User: The target is a transcription repressor from Saliceae, the willow and poplar group, and the sequence shown may be only one domain of it. The binder is an 84-residue minibinder.

Target sequence: MAVSTYSHDPYMDFRRSMQEMVDARDLVDVKANWEYLHELLSSYLSLNPKSTHKFIVGAFADLLVSLLSTEMTEDGGRREEDFSSDGCGISRQCM

Starting binder sequence: PPPKTPEELFLIALETILKKPSKNPKEIVIIILKIFFKLMDAETKEEKIKILEEAYKELVKKFPELREDLEEIFKYMKKWVKSQ

Predicted structure:
């Protein structure tokens, strides 16, 4: 199996799979869901060969960074800024 | 129970640090990941200890408010490396 018709990018395969698991649970808050995230990483490590574990750990760390970024951006409320800027965090700039 | 693998050690380090408030939790995750890969590339316990000591100094400099937690987890990681 030296040649494949799909990507030999196990990092991206793991990263995508982890995102699907998180999305299916509507998981946003890392701290509130740490037990699930810990179990998620442990499951990937137990189900996959040791040679892939560096990719799994890397994908998991990137997932955490992404989830932490979503918590900090408050993008949902900010996307309505044209209408809600009078009464939200951006309103600190209105004068 | 003590971790059996470096991946379990990585999880313990993340859990310990992410439970504490910090202004840049994303940067901490990135730094711990870099430490993990450096440890995996290192071949000797002496080299791994040096990596951990240098990483501790960098993290305390960037996050002095976490000094006590960082001291505890890095001391734990060095003990784990020596026991392997």
């Amino acid at each position: 199996m030296a040649v494949s018709t799909y990507s030999h990018d196990p990092y991206m395969d793991f990263r995508r799979s982890m995102q699907e698991m998180v999305d299916a649970r509507d998981l946003v808050d890392v701290k509130a869901n740490w037990e699930y995230l810990h179990e998620l990483l442990s499951s990937y490590l137990s189900l996959n060969p040791k040679s892939t574990h560096k990719f799994i750990v890397g994908a998991f760390a990137d997932l955490l960074v992404s989830l932490l970024s979503t918590e900090m951006t408050e993008d949902g409320g900010r996307r309505e800024e044209d209408f809600s800027s009078d009464g939200c965090g951006i309103s600190r700039q209105c004068m | 129970p003590p971790p059996k693998t470096p991946e379990e050690l990585f999880l313990i380090a993340l859990e310990t640090i992410l439970k504490k408030p910090s202004k840049n939790p994303k940067e901490i995750v990135i730094i711990i990941l870099k430490i993990f890969f450096k440890l995996m590339d290192a071949e000797t316990k002496e080299e791994k200890i040096k990596i951990l000591e240098e990483a501790y100094k960098e993290l305390v400099k960037k996050f002095p408010e976490l000094r006590e937690d960082l001291e505890e987890i890095f001391k734990y990681m060095k003990k784990w490396v020596k026991s392997q």

Where does the binder sit, and what does it meet there?

Advisor: The site is mostly helical. The target offers a largely nonpolar surface: Trp34, Leu41, Leu45, Val57, Phe60, Ala61, Leu64, Val65 and Leu68. Polar and basic residues lie among these, namely His38, Lys50, His53, Lys54 and Ser69, and a loop adds Val30 and Lys31. The binder answers with its first two helices. Helix 1 brings Glu7, Phe10, Leu11, Leu14 and Glu15; helix 2 brings Pro25, Lys26, Val29, Leu33, Phe36, Phe37, Met40 and Asp41. Every structure and verdict here is a model's opinion of the interface, not a laboratory measurement.

User: Round one puts valine in place of Leu14 and serine in place of Glu15, both on helix 1. How does the pair fare against the parent sequence?

Advisor: It is predicted to be strongly deleterious. In the parent sequence, both residues lie against the target's Trp34. Both replacements still touch it, Ser15 adds a hydrogen bond to it, and the backbone of Leu18 gains one to target Lys31. Valine is smaller than leucine, so weaker filling beside Trp34 is a possible reason, though the pair can't be separated. The parent sequence stays.

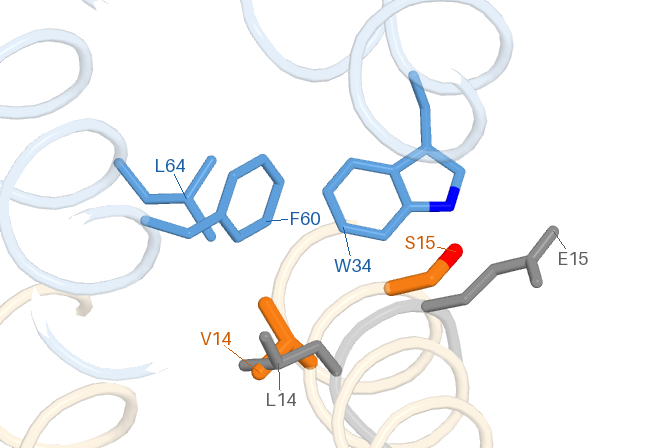
Close-up of valine at 14 and serine at 15 near target Trp34, Phe60 and Leu64, with the old side chains gray, the new ones orange and the target's residues blue. The close-ups each come from a single predicted structure, whose polar contacts are dashed; the text counts only contacts that most of the models share.

User: Next, methionine in place of Leu11 and phenylalanine in place of Glu15, again on helix 1?

Advisor: Predicted affinity is much lower. Leu11 touches the target's Trp34, His38, Leu41 and Phe60; Met11 keeps only His38 and Leu41. Phe15 still meets Trp34, but the unchanged Leu14 loses it. The lost nonpolar contact probably matters, and an extra aromatic ring doesn't make up for it. The parent sequence is kept.

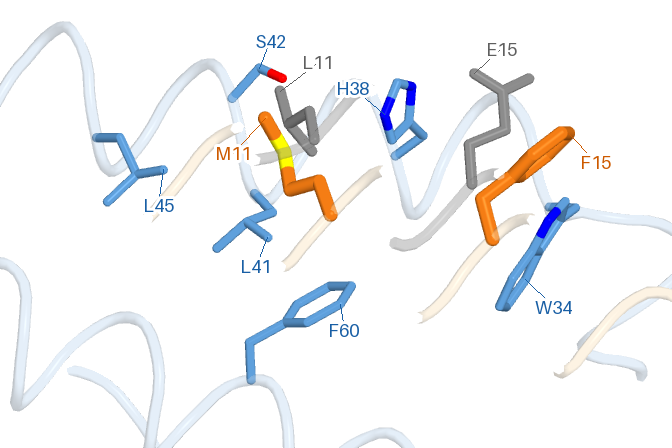
Close-up of methionine at 11 and phenylalanine at 15, with target Trp34, His38, Leu41, Ser42, Leu45 and Phe60.

User: What about lysine in place of Glu7 and methionine in place of Leu14?

Advisor: This is computed to be highly unfavorable. Glu7 sits near the target's Leu45, His53 and Val57, and Leu14 lies on Trp34. The model can't place the variant reliably, so its new contacts are unknown. Lysine reverses the charge at position 7 in a neighborhood that includes target Lys50 and Lys54, so repulsion is a fair inference. The parent sequence is unchanged.

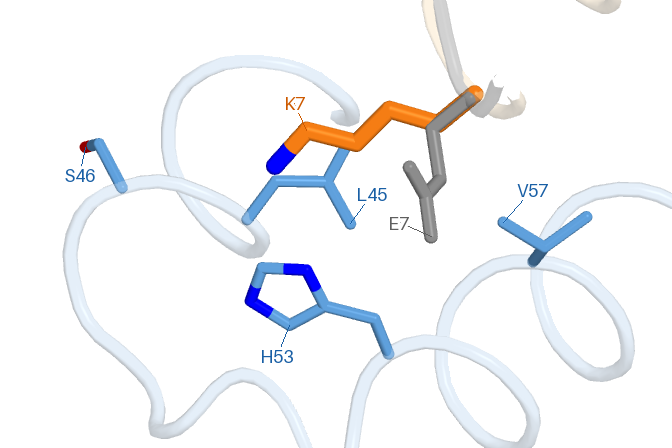
Close-up of lysine at 7, the variant laid onto the earlier design's pose, with target Leu45, Ser46, His53 and Val57.

User: Round four has three substitutions: valine in place of Leu18, and isoleucine in place of both Lys26 and Leu33. Leu18 ends helix 1; the others are on helix 2.

Advisor: The trio is predicted to be strongly deleterious. Leu18 has only light contact with the target's Lys31, Trp34 and Leu64. Lys26 lies along Val65 and Leu68 and hydrogen-bonds to Ser69, while Leu33 meets Val57 and Ala61. No dependable pose emerges for the variant. Isoleucine can't make lysine's side-chain hydrogen bond, which may contribute. The parent sequence stands.

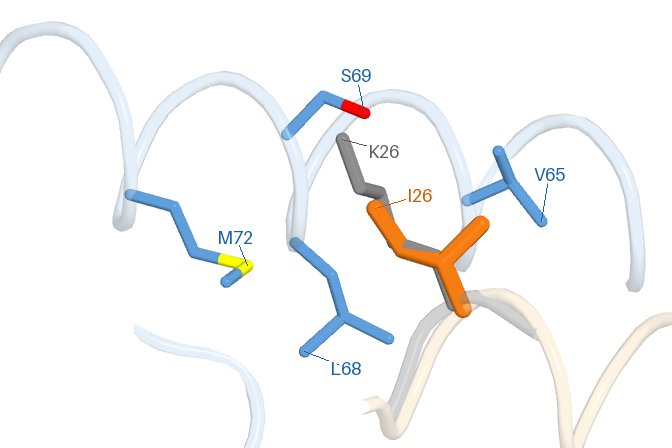
Close-up of isoleucine at 26, with target Val65, Leu68, Ser69 and Met72.

User: And methionine in place of Val29 with tryptophan in place of Phe37, both on helix 2?

Advisor: Predicted affinity drops sharply. Val29 rests on the target's Ala61, Leu64 and Val65, and Phe37 lies against Lys54. The variant's placement is too uncertain to read. Both newcomers are larger than what they replace, so crowding is possible, but the contacts don't settle it. The parent sequence remains.

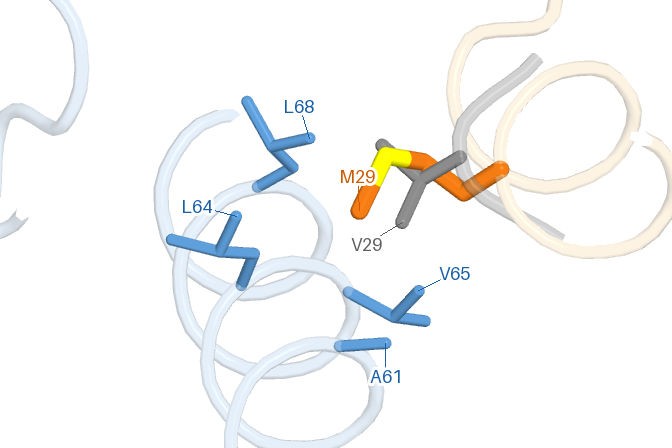
Close-up of methionine at 29, with target Ala61, Leu64, Val65 and Leu68.

User: Round six returns to position 26 with phenylalanine in place of Lys26, alongside isoleucine in place of Leu33. Does an aromatic ring suit that spot?

Advisor: The pair is computed to be highly unfavorable. As before, Lys26 combines nonpolar contact with a hydrogen bond to target Ser69, and Leu33 covers Val57 and Ala61. The model again offers no trustworthy pose. Phenylalanine can't form that hydrogen bond, a plausible part of the cost, though Leu33 changes too. The parent sequence is retained.

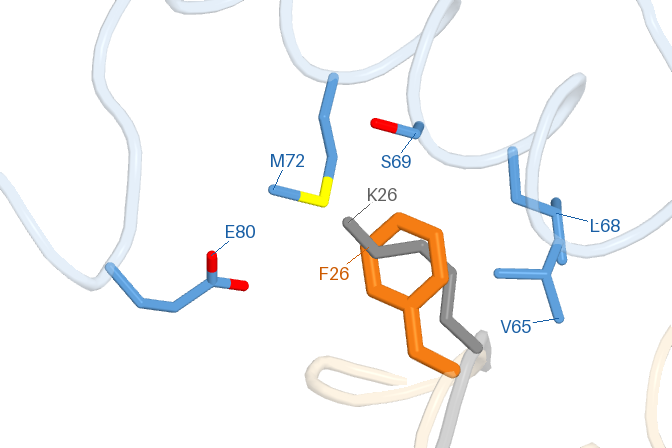
Close-up of phenylalanine at 26, with target Val65, Leu68, Ser69, Met72 and Glu80.

User: Now valine in place of both Leu11 and Leu14, plus glutamine in place of Met40 on helix 2?

Advisor: Strongly deleterious, by prediction. Val11 keeps the target's Trp34 and His38 but gives up Leu41 and Phe60. Val14 still touches Trp34. Met40 rests on Lys54, whereas Gln40 has no lasting contact. The simplest inference is that smaller and more polar side chains cover less of this nonpolar surface. The parent sequence holds.

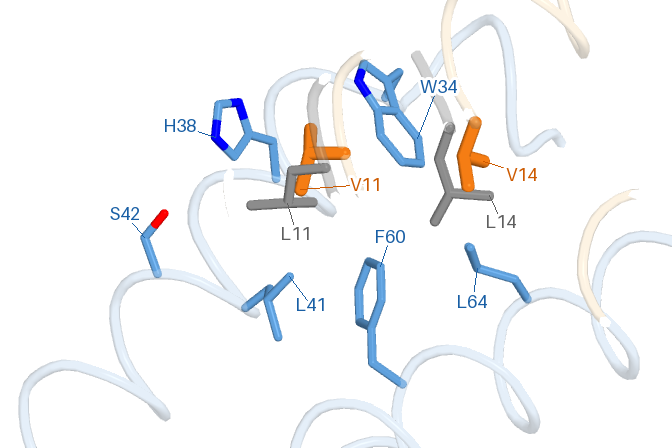
Close-up of valine at 11 and 14, with target Trp34, His38, Leu41, Ser42, Phe60 and Leu64.

User: Round eight changes three helix 2 positions: leucine in place of Pro25, isoleucine in place of Val29 and asparagine in place of Phe37.

Advisor: Together they are predicted to be beneficial, so this variant becomes the parent sequence. Leu25 still meets the target's Leu68, and Ile29 keeps Ala61, Leu64 and Val65. Asn37 only grazes Lys54, where Phe37 had fuller contact. Elsewhere, Glu7 trades Val57 for a hydrogen bond to His53, Phe10 reaches Leu41 and Leu14 reaches Phe60. Those gains may explain the result, but nothing shows which substitution brings them.

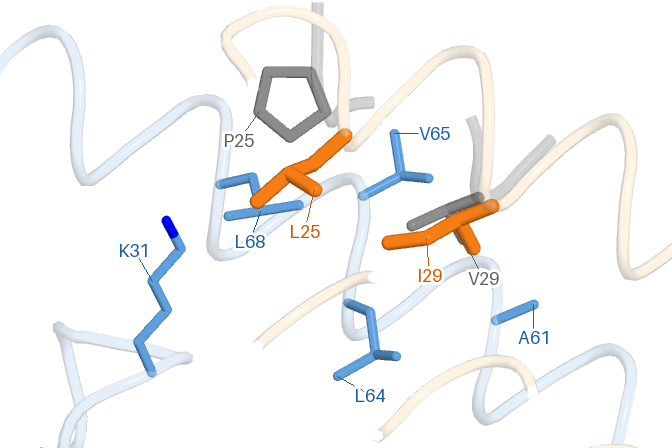
Close-up of leucine at 25 and isoleucine at 29, with target Lys31, Ala61, Leu64, Val65 and Leu68.

User: Against that new parent, what do glutamate in place of Phe10 and phenylalanine in place of Leu11 do?

Advisor: Predicted affinity is much lower. Phe10 touches the target's Leu41 and Val57, and Leu11 touches Trp34, His38 and Leu41. The variant settles into a different pose: Glu10 lies by Trp34 and hydrogen-bonds to His38, while Phe11 meets Val30, Lys31 and Trp34. A charged group probably suits Phe10's nonpolar surroundings poorly. The round-eight design stays as parent.

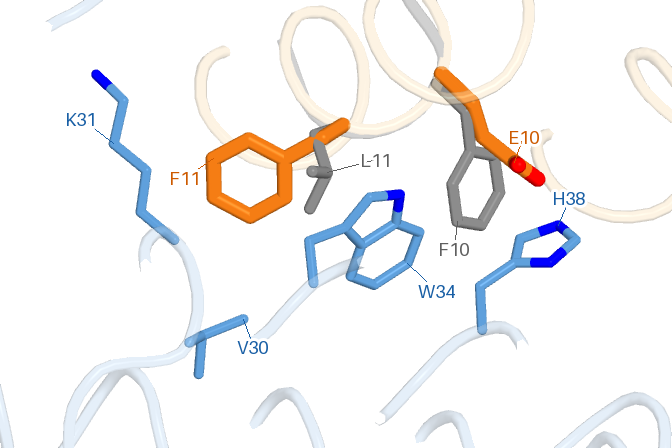
Close-up of glutamate at 10 and phenylalanine at 11, the old binder laid onto the new pose, with target Val30, Lys31, Trp34 and His38.

User: Round ten: tryptophan in place of Leu18, aspartate in place of Ser22 in the loop, and leucine in place of Lys26?

Advisor: The set is computed to be highly unfavorable. In this parent, Leu18 lies on the target's Val30 and Trp34, Ser22 has no steady contact, and Lys26 keeps Val65, Leu68 and its hydrogen bond to Ser69. No reliable pose is available for the variant. Leucine can't replace that hydrogen bond, and tryptophan is much bulkier than leucine; either could hurt. The parent sequence doesn't change.

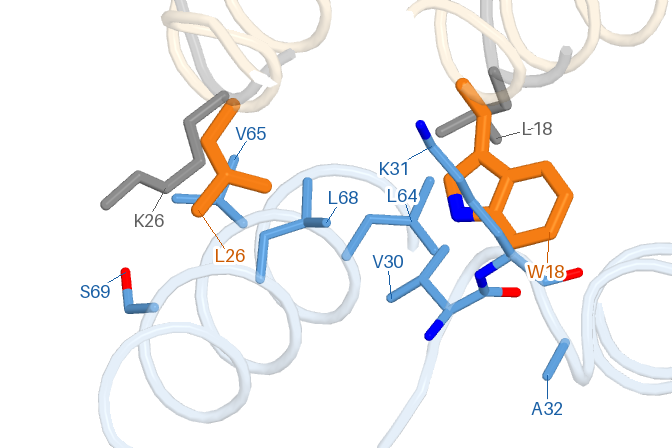
Close-up of tryptophan at 18 and leucine at 26, the variant laid onto the earlier design's pose, with target Val30, Lys31, Ala32, Leu64, Val65, Leu68 and Ser69.

User: Next come leucine in place of Ile12 and serine in place of Glu15, on helix 1. Serine at 15 has appeared before, with valine at 14.

Advisor: This pair is predicted to be strongly beneficial and becomes the parent sequence. Position 12 has no steady target contact before or after. Ser15 stays on the target's Trp34 and adds a hydrogen bond to it. Glu7 gains a salt bridge with Lys50, Phe36 reaches His53 and Met40 reaches Lys50, while Leu11 loses Trp34 and Lys26 loses its packing on Ser69. The added polar and charged pairings plausibly help, but credit can't be divided between the two substitutions.

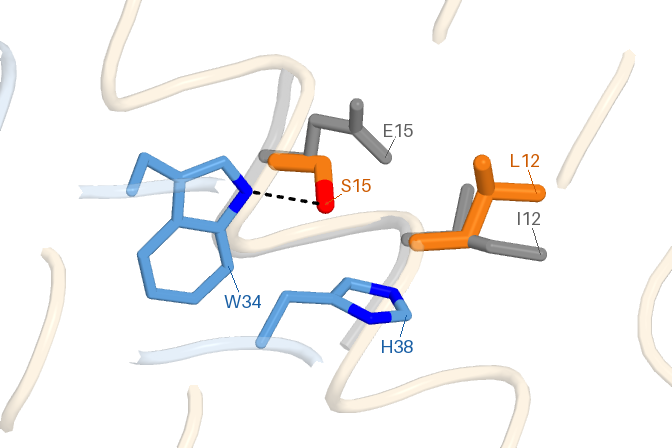
Close-up of leucine at 12 and serine at 15, with target Trp34 and His38.

User: From this parent, try alanine in place of Leu18, valine in place of Ile29 and methionine in place of Leu33.

Advisor: Predicted affinity falls steeply. Leu18 covers the target's Val30 and Trp34, Ile29 covers Ala61 and Leu64, and Leu33 covers Val57, Gly58 and Ala61. The variant has no pose worth interpreting. Alanine and valine are smaller than the residues they replace, so lost nonpolar contact is a reasonable guess. The parent sequence stays in place.

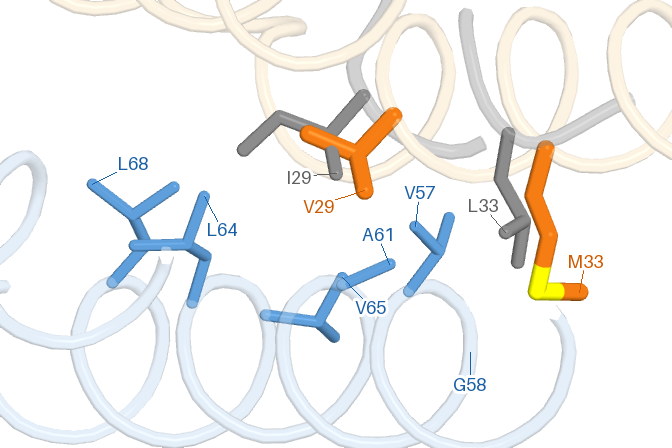
Close-up of valine at 29 and methionine at 33, with target Val57, Gly58, Ala61, Leu64, Val65 and Leu68.

User: What if position 18 becomes polar, with glutamine in place of Leu18 and glutamate in place of Lys20 in the loop?

Advisor: Strongly deleterious, by prediction. Gln18 keeps the target's Trp34 and hydrogen-bonds to it, but loses Val30. Position 20 bonds to Lys31 through its backbone, and still does as glutamate. Farther off, Ser15 loses its hydrogen bond to Trp34, Phe36 loses His53 and Met40 loses Lys50. One new polar contact seems not to repay those losses. The parent sequence is kept.

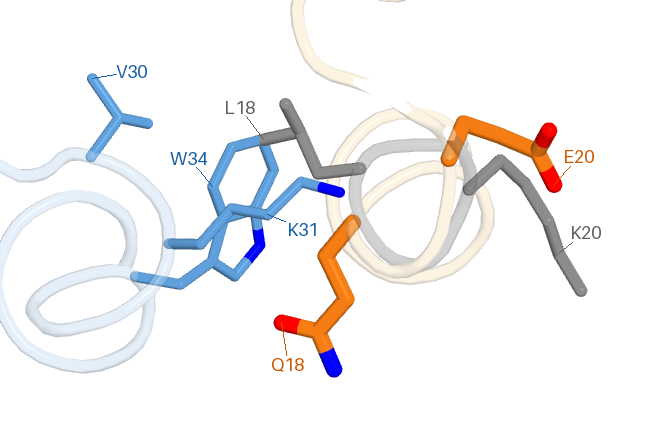
Close-up of glutamine at 18 and glutamate at 20, with target Val30, Lys31 and Trp34.

User: Round fourteen: valine in place of Leu14, valine in place of Ser22 and threonine in place of Met40?

Advisor: The trio is predicted to be deleterious, though less severely than many earlier sets. Val14 keeps the target's Trp34 but loses Leu64; Thr40 keeps Lys54 but loses Lys50. Ser22's faint contact with Lys31 disappears, and Phe36 loses His53. Phe10 gains Phe60 and Leu11 regains Trp34. Shorter side chains at 14 and 40 probably reach less of the target. The parent sequence stands.

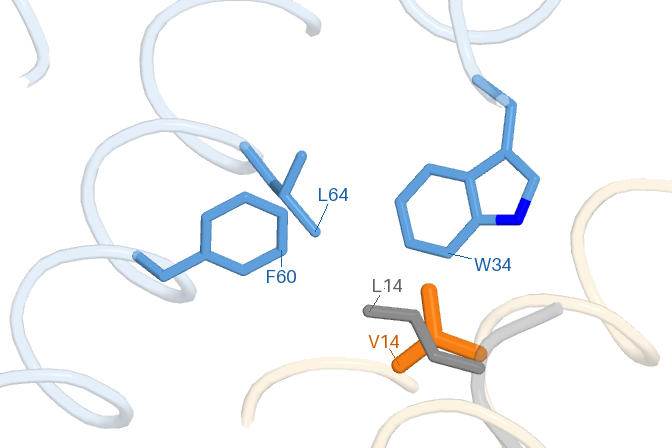
Close-up of valine at 14, with target Trp34, Phe60 and Leu64.

User: And glycine in place of Ser22 with leucine in place of Lys26?

Advisor: This is computed to be highly unfavorable. Ser22 only brushes the target's Lys31, while Lys26 lies on Val65 and Leu68 and hydrogen-bonds to Ser69. The variant's pose can't be trusted. Losing lysine's hydrogen bond is the likelier cause, but glycine's flexibility in the loop can't be excluded. The parent sequence remains.

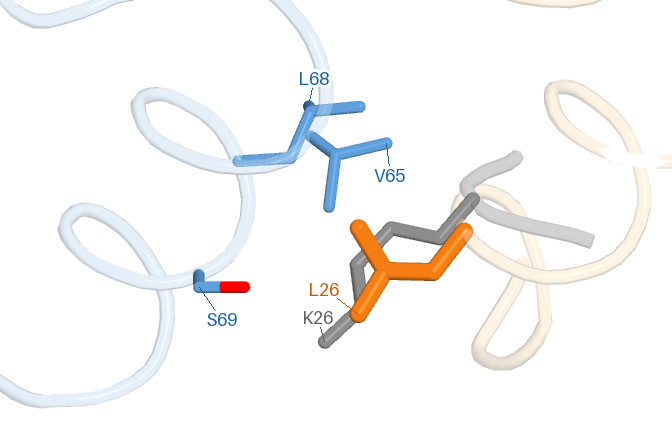
Close-up of leucine at 26, with target Val65, Leu68 and Ser69.

User: Round sixteen: valine in place of Leu14, histidine in place of Ser22 and glutamate in place of Asp69 on helix 4?

Advisor: Predicted affinity is lower, by a moderate margin. Val14 again keeps the target's Trp34 and loses Leu64. His22 has no steady contact, and position 69 has none either way. Glu7 loses its salt bridge with Lys50 and Phe36 loses His53, despite gains by Phe10 on Phe60, Leu11 on Trp34 and the backbone of Lys19 with Lys31. Losing the charge pairing is a plausible cost. The parent sequence is unchanged.

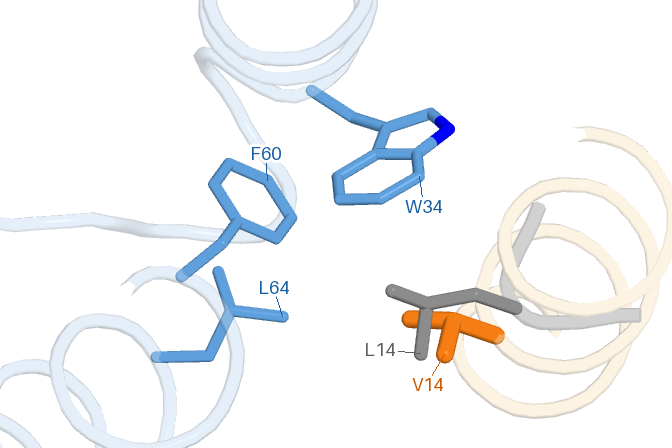
Close-up of valine at 14, with target Trp34, Phe60 and Leu64.

User: Which design stands at the end?

Advisor: The round-eleven design is the overall best, with a much higher predicted affinity than the starting sequence. It carries Leu12, Ser15, Leu25, Ile29 and Asn37.

Final binder sequence: PPPKTPEELFLLALSTILKKPSKNLKEIIIIILKIFNKLMDAETKEEKIKILEEAYKELVKKFPELREDLEEIFKYMKKWVKSQ

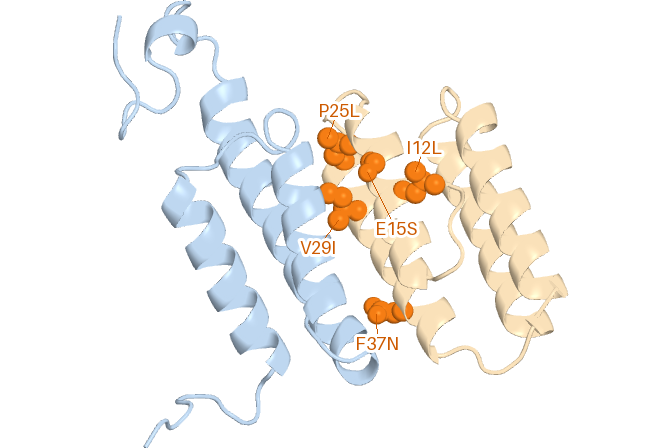
The whole final complex, target pale blue and binder pale orange, with the side chains that differ from the start as orange spheres.

User: So what does this target want from a binder?

Advisor: The predictions favor two helices presenting mostly nonpolar side chains, with a few well-placed polar ones. On helix 1, they favor phenylalanine at 10 and leucine at 11, 14 and 18, covering target residues from Val30 and Trp34 to Leu41, Val57 and Leu64. Every replacement tried at these four positions is in a losing set, including valine at 14 in four of them. On helix 2, isoleucine at 29 and leucine at 33 suit the stretch from Val57 to Leu64, and Met40 rests on Lys50 and Lys54.

Charge and hydrogen bonding matter at the edges. Glutamate at 7 suits Lys50 and His53, and Asp41 pairs with Lys54. Lysine at 26 appears to do two jobs, lying on Val65 and Leu68 while bonding to Ser69; isoleucine, phenylalanine and leucine there all come with large predicted losses.

Some lessons depend on company. Serine at 15 belongs to a strongly favorable pair with leucine at 12, yet to a strongly unfavorable one with valine at 14. Asparagine at 37 is accepted within a winning trio, so a large aromatic there seems unnecessary. What to avoid, on these predictions, is trimming the leucines facing Trp34, putting a negative charge at position 10 or a positive one at 7, and giving up Lys26. Because every round combines substitutions, these remain well-supported suspicions rather than isolated effects.